# Mutations in a minibinder against an HTH gntR-type domain-containing protein

The target was a bacterial HTH gntR-type domain-containing protein.

Target sequence: MILHIDQKADEPLYLQIHNQIIAAIARGELRPGAALPSVRALASDLGINLHTVNKAYAVLRDEGYVLMRGRSGAYIADPCEDDRADRARIELAKMEDELFELALAHRARGGSWGEFLECAQTQVARAYGAGERTDVDPASDSASASTVAKTRRGGTSSREAAVGGVH

Starting binder sequence: SSPEEGELVYEVEEAGLKVRRNPSGTFYAWKTLPDGNIYIKLDLSEEEAEAIVEIAEEDPEKFKNEPFHYFPARMLELAAKKKRRRQ

Backbone model:
């Protein structure tokens, strides 16, 4: 699993970290119990603001993807936790609200109903591996982490910044 | 380094590669390319960390200028070989 930090991108660094970790969990590249670097170590090693890394990890924890273990670092959450059903319900409600805000923003810009649904279907299929391939050869296989021009989109907030319409 | 940060265990200066061991015993490696892009390879076994170091030492200039994705098969091959020798 590879994180790619692009300090020139419009996407805030904490979102770059957050979104790539979620993508790696979804793809099975980070498994439950896998250790992440500590906030302090990662910030120091990368030469980025401590608060940036802390914000990324805190949001991942609050969303249920990561468990913090004191100051020793973070671990990918074990789905066997007792509160999983309540957390899933909360996160589903958030997703529904965000989808509604995206639909409102699309409509406000003159977008059509059918266009929104087609986009949604395409992105859901993409997230679940439709069109995702083992076509990553040895030269680019480990590089599913934001390699080649196509994976840069996965590491940036650019096009998915329409998500900003959900605020 | 403090115990909560883990330990910097490998460095290949010409390749711009550094490797840290987490307190948990797993590893991560990172490098900064000349253009300022940072690549961090997470959740490495000891064998995988050693393999990345070997690749970096084989051709430091190439390693320094390329993302990790250019050598995934080589890394996996070396890591498997190191694991077999360790067992």
């Amino acid at each position: 699993m590879i994180l790619h930090i692009d300090q020139k991108a419009d996407e805030p660094l904490y979102l770059q970290i957050h979104n790539q970790i979620i993508a790696a969990i979804a793809r099975g590249e980070l498994r439950p119990g896998a250790a992440l670097p500590s906030v302090r170590a990662l910030a120091s090693d990368l030469g980025i603001n401590l608060h940036t890394v802390n914000k990324a990890y805190a949001v991942l924890r609050d969303e249920g993807y990561v468990l913090m273990r004191g100051r020793s670092g973070a671990y990918i959450a074990d789905p066997c936790e007792d509160d999983r059903a309540d957390r899933a319900r909360i996160e589903l409600a958030k997703m529904e609200d965000e989808l509604f805000e995206l639909a409102l923003a699309h409509r406000a810009r003159g977008g059509s109903w059918g266009e929104f649904l087609e986009c949604a279907q395409t992105q859901v299929a993409r997230a679940y591996g439709a069109g995702e391939r083992t076509d990553v050869d040895p030269a680019s296989d480990s590089a599913s982490a934001s390699t080649v021009a196509k994976t840069r989109r996965g590491g940036t907030s650019s096009r998915e910044a329409a998500v900003g319409g959900v605020h | 380094s403090s115990p909560e940060e883990g330990e910097l265990v490998y460095e290949v200066e010409e390749a711009g590669l550094k490797v840290r061991r987490n307190p948990s015993g797993t590893f991560y490696a990172w490098k900064t390319l000349p253009d300022g892009n940072i690549y961090i390879k997470l959740d490495l076994s000891e064998e995988e960390a050693e393999a990345i170091v070997e690749i970096a030492e084989e051709d430091p200039e190439k390693f320094k200028n390329e993302p990790f994705h250019y050598f995934p098969a080589r890394m996996l091959e070396l890591a498997a070989k190191k694991k077999r020798r360790r067992q």

All structures and binding changes described here were computed rather than measured.

## I40A and H69E

Together, I40A and H69E were predicted to improve binding, and this mutant became the working design. In binder strand 4, A40 kept the backbone hydrogen bond with target L3 but lost isoleucine's packing against target L3 and L46. Position 69, in helix 3, remained peripheral, grazing target I2. Packing was also lost elsewhere, so the contacts did not explain the gain.

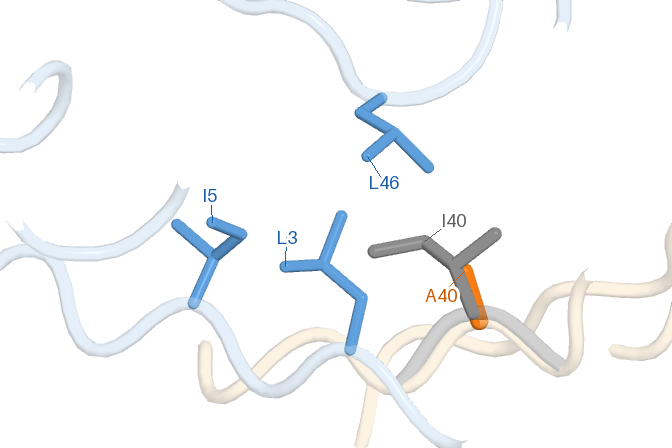
I40A beside target L3, I5 and L46, with the old side chain gray, the new one orange and target residues blue. Dashes in these pictures mark polar contacts in a single prediction; the text counts only contacts that most of the models share.

## N22V and N37L

The N22V/N37L mutant was predicted to bind far worse than the working design. In strand 4, leucine exchanged the hydrogen bond from N37 to target H4 for packing against target D6, while V22 in strand 2 only skimmed the target. The lost polar contact may have mattered, but neither mutation was isolated.

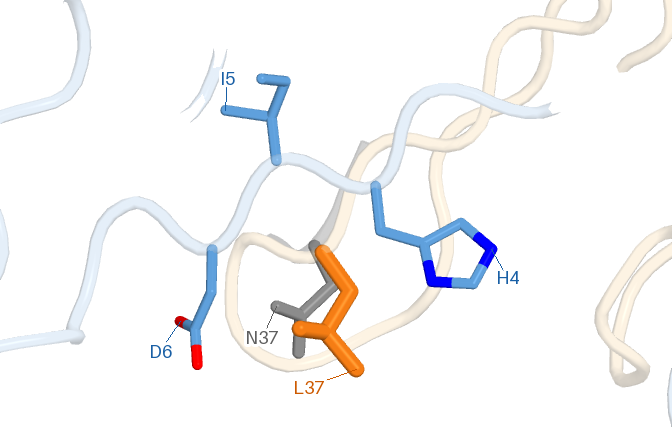
N37L with target H4, I5 and D6.

## E4W and D35H

Predicted binding was greatly reduced by the loop mutations E4W and D35H. Binder E4 had rested against target R71, whereas W4 lay against target S72. Position 35 stayed at the edge of target K8. Removing acidic side chains near two basic target residues may have weakened electrostatic attraction.

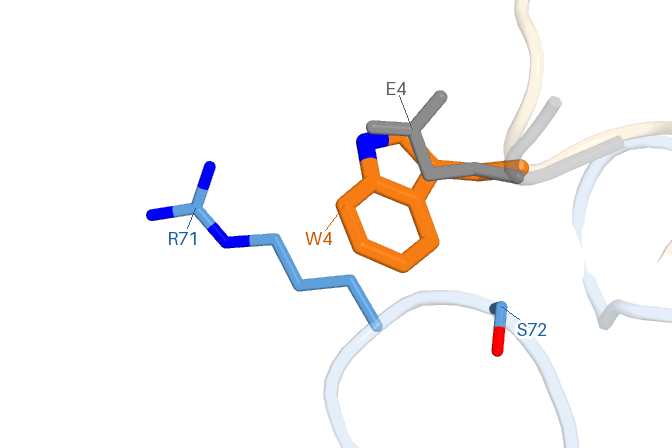
E4W with target R71 and S72.

## I38F

On its own, I38F was predicted to impair binding severely. This strand 4 position kept its backbone hydrogen bond with target I5 and its packing against target I5 and L46, and the ring also reached target I48. However, neighboring binder N37 lost its hydrogen bond to target H4 and engaged target D6 and Q7, suggesting that the bulkier ring disturbed the local fit.

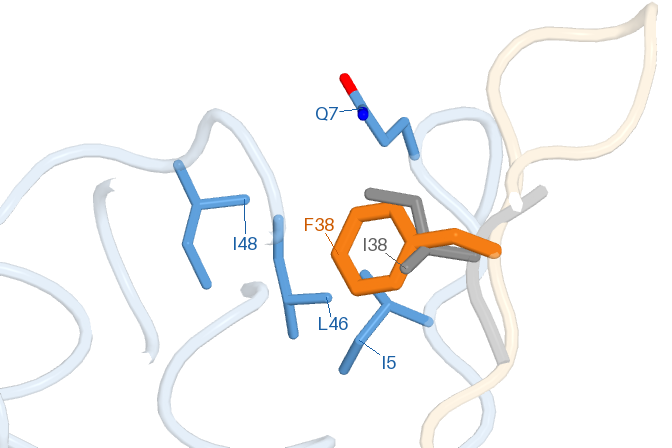
I38F among target I5, Q7, L46 and I48.

## E4Y and R20D

Combining E4Y with R20D was predicted to be very harmful. Binder E4 had contacted target R71, and R20 in strand 2 had formed a salt bridge with target D45. The mutant could not be placed reliably on the target, leaving its contacts unknown. Charge repulsion between binder D20 and target D45 was a plausible contributor.

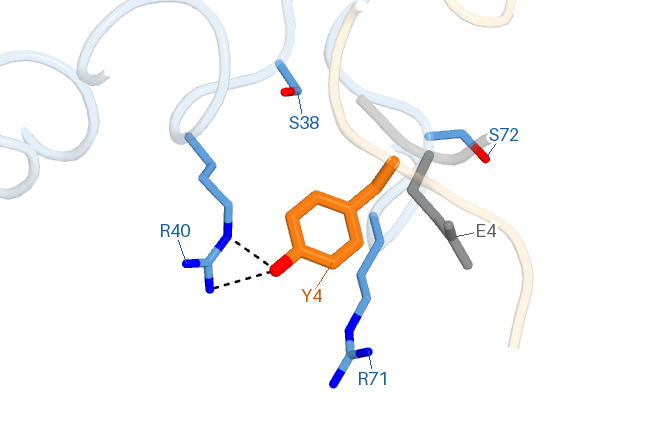
E4Y with target S38, R40, R71 and S72.

## W30H and Y39N

With W30H and Y39N, predicted binding was reduced. In strand 3, H30 retained tryptophan's hydrogen bond to the target D45 backbone and its packing against target D45 and L46. In strand 4, N39 replaced tyrosine's packing against target H4 with a hydrogen bond to the target L3 backbone. New polar contacts here and at binder E4 and Y28 apparently could not offset the lost aromatic surface.

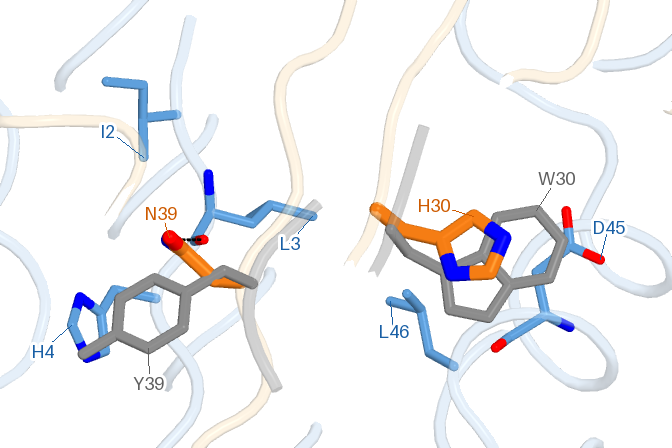
W30H and Y39N with target I2, L3, H4, D45 and L46.

## E5D and P72Q

The E5D/P72Q mutant was predicted to bind better and became the working design. Like glutamate, the binder's loop residue D5 formed a salt bridge with target R40 and lay against target R40 and A41, but the shorter side chain added a hydrogen bond to target S38. Position 72 in helix 3 made no stable target contact before or after. The new hydrogen bond offered a possible explanation, although an indirect effect of P72Q could not be excluded.

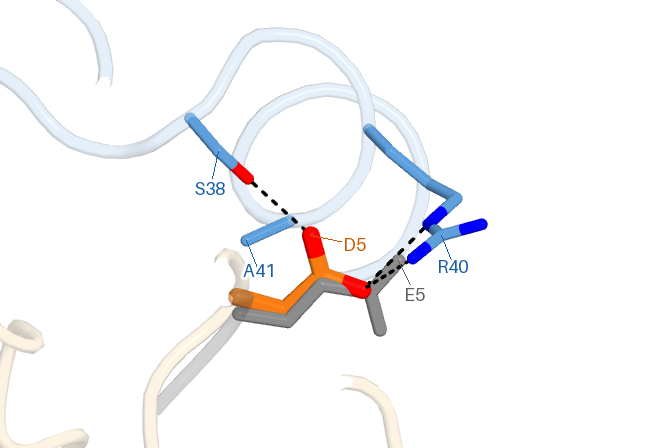
E5D with target S38, R40 and A41.

## N37S and E69H

Predicted binding was essentially unchanged by N37S with E69H, and the pair was not kept. Binder N37 had hydrogen-bonded to and packed against target H4, whereas the shorter serine only brushed target H4 and I5. Position 69 contacted target I2 as either residue. The mutations could have been individually harmless or could have canceled out.

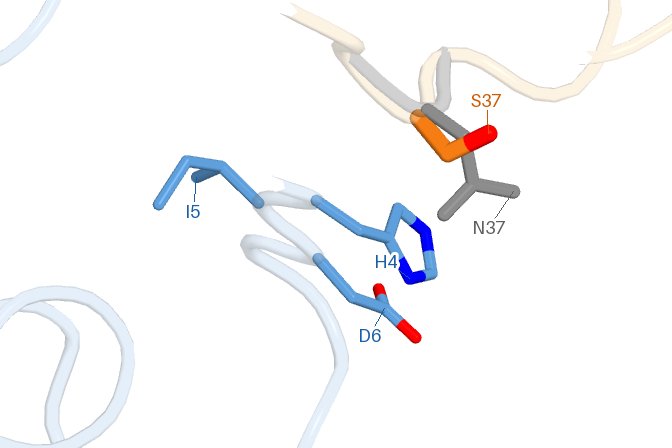
N37S with target H4, I5 and D6.

## S24L and L42M

S24L and L42M were jointly predicted to impair binding. The binder's loop residue L24 settled against target A35, which serine had only grazed. In strand 4, M42 kept the backbone hydrogen bond with target M1 and the packing against target M1 and P37, while also reaching target L3 and L42. These added contacts did not account for the poorer result.

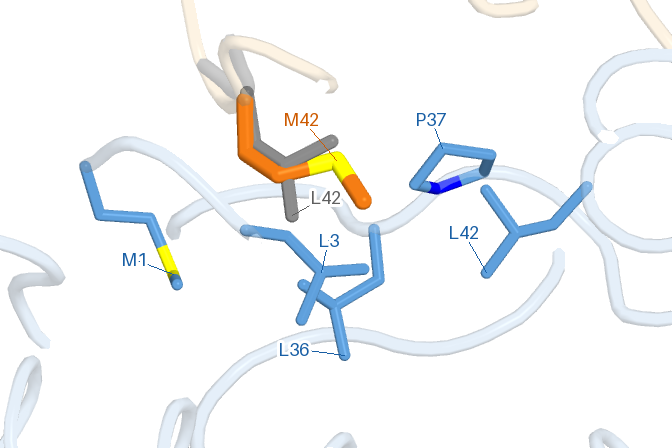
Binder L42M with target M1, L3, L36, P37 and L42.

## D5S and F68K

The D5S/F68K mutant was predicted to bind worse. Serine lost both the salt bridge with target R40 and the hydrogen bond to target S38. In helix 3, K68 still contacted target I2, but brought a charge to that nonpolar side chain, and binder E69 lost its contact there. Either mutation could have contributed.

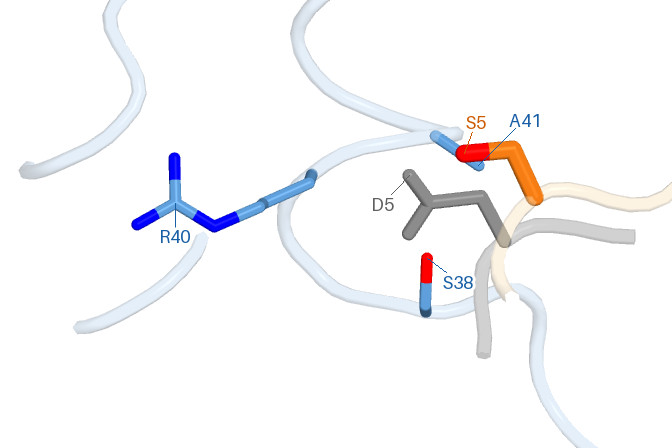
D5S with target S38, R40 and A41.

## A40I and F68G

Pairing the reversion A40I with F68G was predicted to be harmful. Binder A40 by now touched target L46, and isoleucine added packing against target L3. Glycine, lacking a side chain, gave up nearly all of the contact between binder F68 and target I2 and may also have destabilized helix 3. The two effects could not be separated.

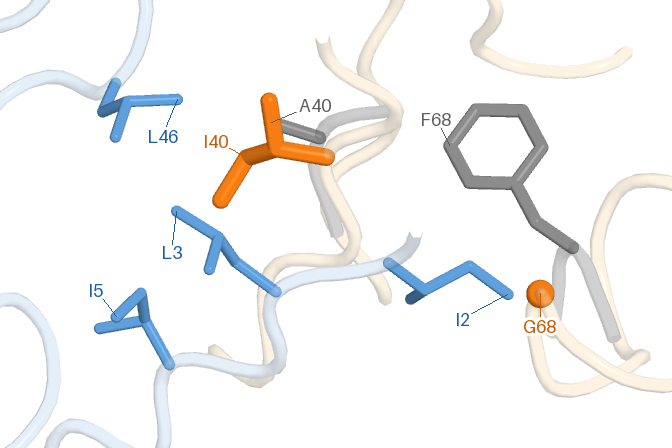
A40I and F68G with target I2, L3, I5 and L46.

## D43M

The single mutation D43M greatly reduced predicted binding. Aspartate in this binder loop had rested against target L30, and methionine extended the contact to target A34 and A35. The contacts gave no clear reason for the loss, though a short, charged residue may have suited the loop better.

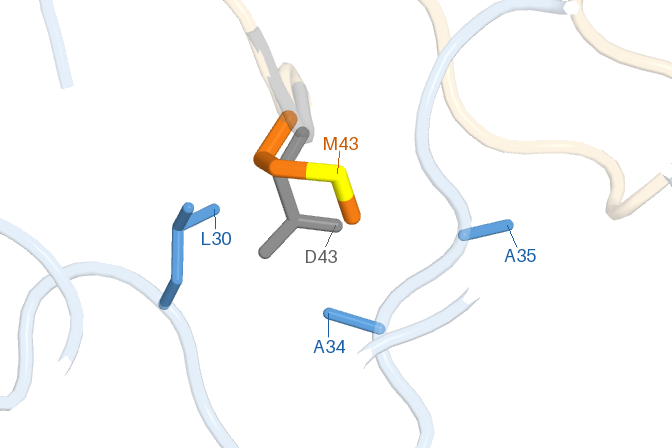
D43M with target L30, A34 and A35.

## E69H

Alone, E69H was predicted to be helpful, and the starting histidine returned to the working design. Both residues packed against target I2, whose nonpolar side chain perhaps suited a largely neutral ring better than a carboxylate. Since N37S/E69H had given no gain in the same background, N37S had probably offset this benefit.

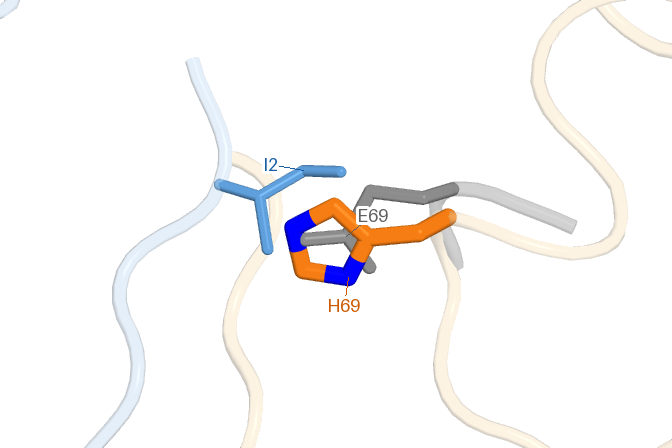
E69H beside target I2.

## Y28Q and F68Y

The Y28Q/F68Y mutant was predicted to bind much worse. In strand 3, Y28 had packed against target P37 and D45 and hydrogen-bonded to the latter, while binder F68 had contacted target I2. No dependable model of the mutant complex emerged. Glutamine probably could not supply both tyrosine's flat surface and its reach, but the added hydroxyl at position 68 may also have mattered.

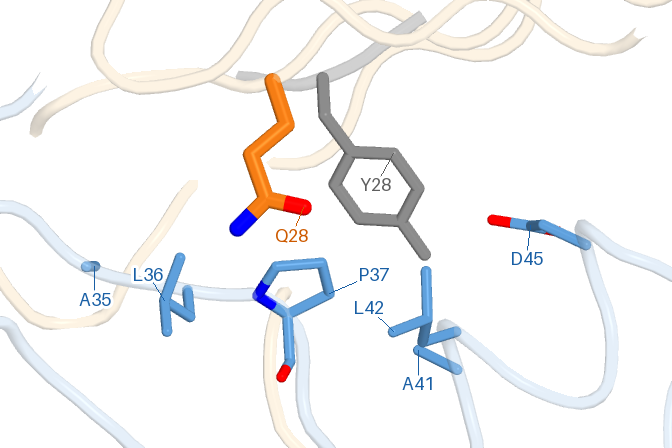
Y28Q with nearby target residues, including P37, A41 and D45.

## I38E

I38E was predicted to be strongly harmful. Glutamate preserved the backbone pairing with target I5 and added a hydrogen bond to target Q7, but lost the packing against target I5 and L46. Together with I38F, this suggested that the site favored an aliphatic side chain over either a charge or a larger ring.

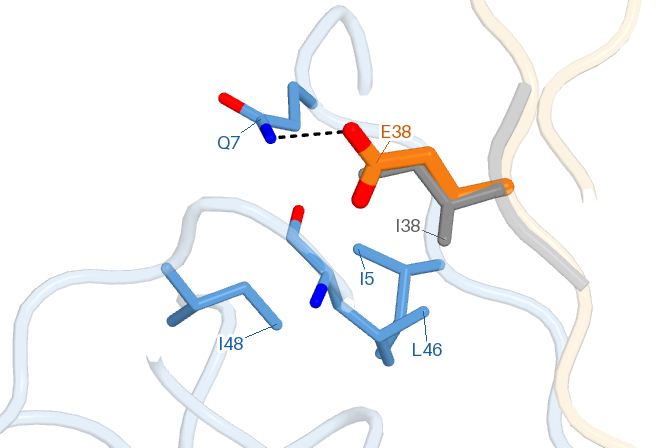
I38E among target I5, Q7, L46 and I48.

## N22Y and H69R

Predicted binding was sharply reduced by N22Y with H69R. Binder Y22 packed against target P37, which asparagine had only skimmed, while R69 retained little of histidine's contact with target I2. Elsewhere, binder D5 lost its salt bridge and packing with target R40, suggesting that the larger side chains shifted the interface.

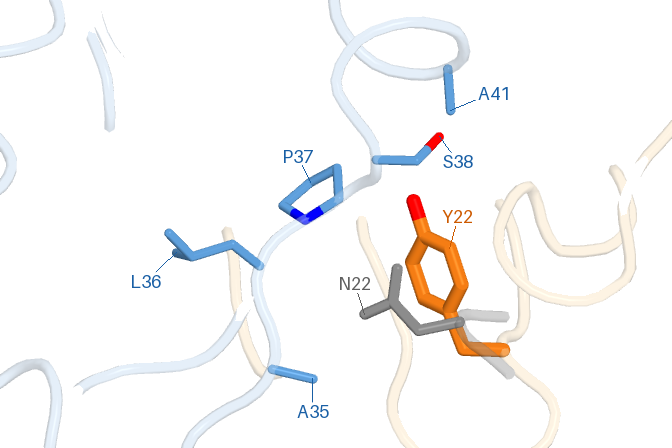
N22Y with target A35, L36, P37, S38 and A41.

## The final design and the target's preferences

The best design in the series carried E5D, I40A and P72Q and was predicted to bind far better than the start, with a confidently modelled interface.

Final binder sequence: SSPEDGELVYEVEEAGLKVRRNPSGTFYAWKTLPDGNIYAKLDLSEEEAEAIVEIAEEDPEKFKNEPFHYFQARMLELAAKKKRRRQ

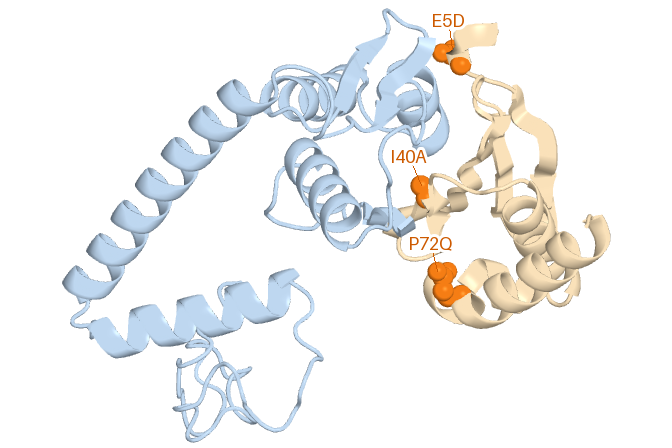
The final complex, with the target pale blue, the binder pale orange and side chains that differ from the start as orange spheres.

The predictions favored a binder strand whose positions 38, 40 and 42 paired through the backbone with target I5, L3 and M1, respectively. Isoleucine suited position 38, alanine sufficed at 40, and leucine was retained at 42. Alongside, they favored binder N37 and Y39 against target H4, and the rings of binder F68 and H69 against target I2.

Around target D45, the preferred binder offered a basic R20 and aromatic hydrogen-bond donors at 28 and 30, while a short acidic residue at 5 engaged target S38 and R40. Most of these preferences were inferred from paired mutations. The clearest changes to avoid were phenylalanine or glutamate at binder position 38 and methionine at 43, and extra nonpolar contact alone was no guide to better predicted binding.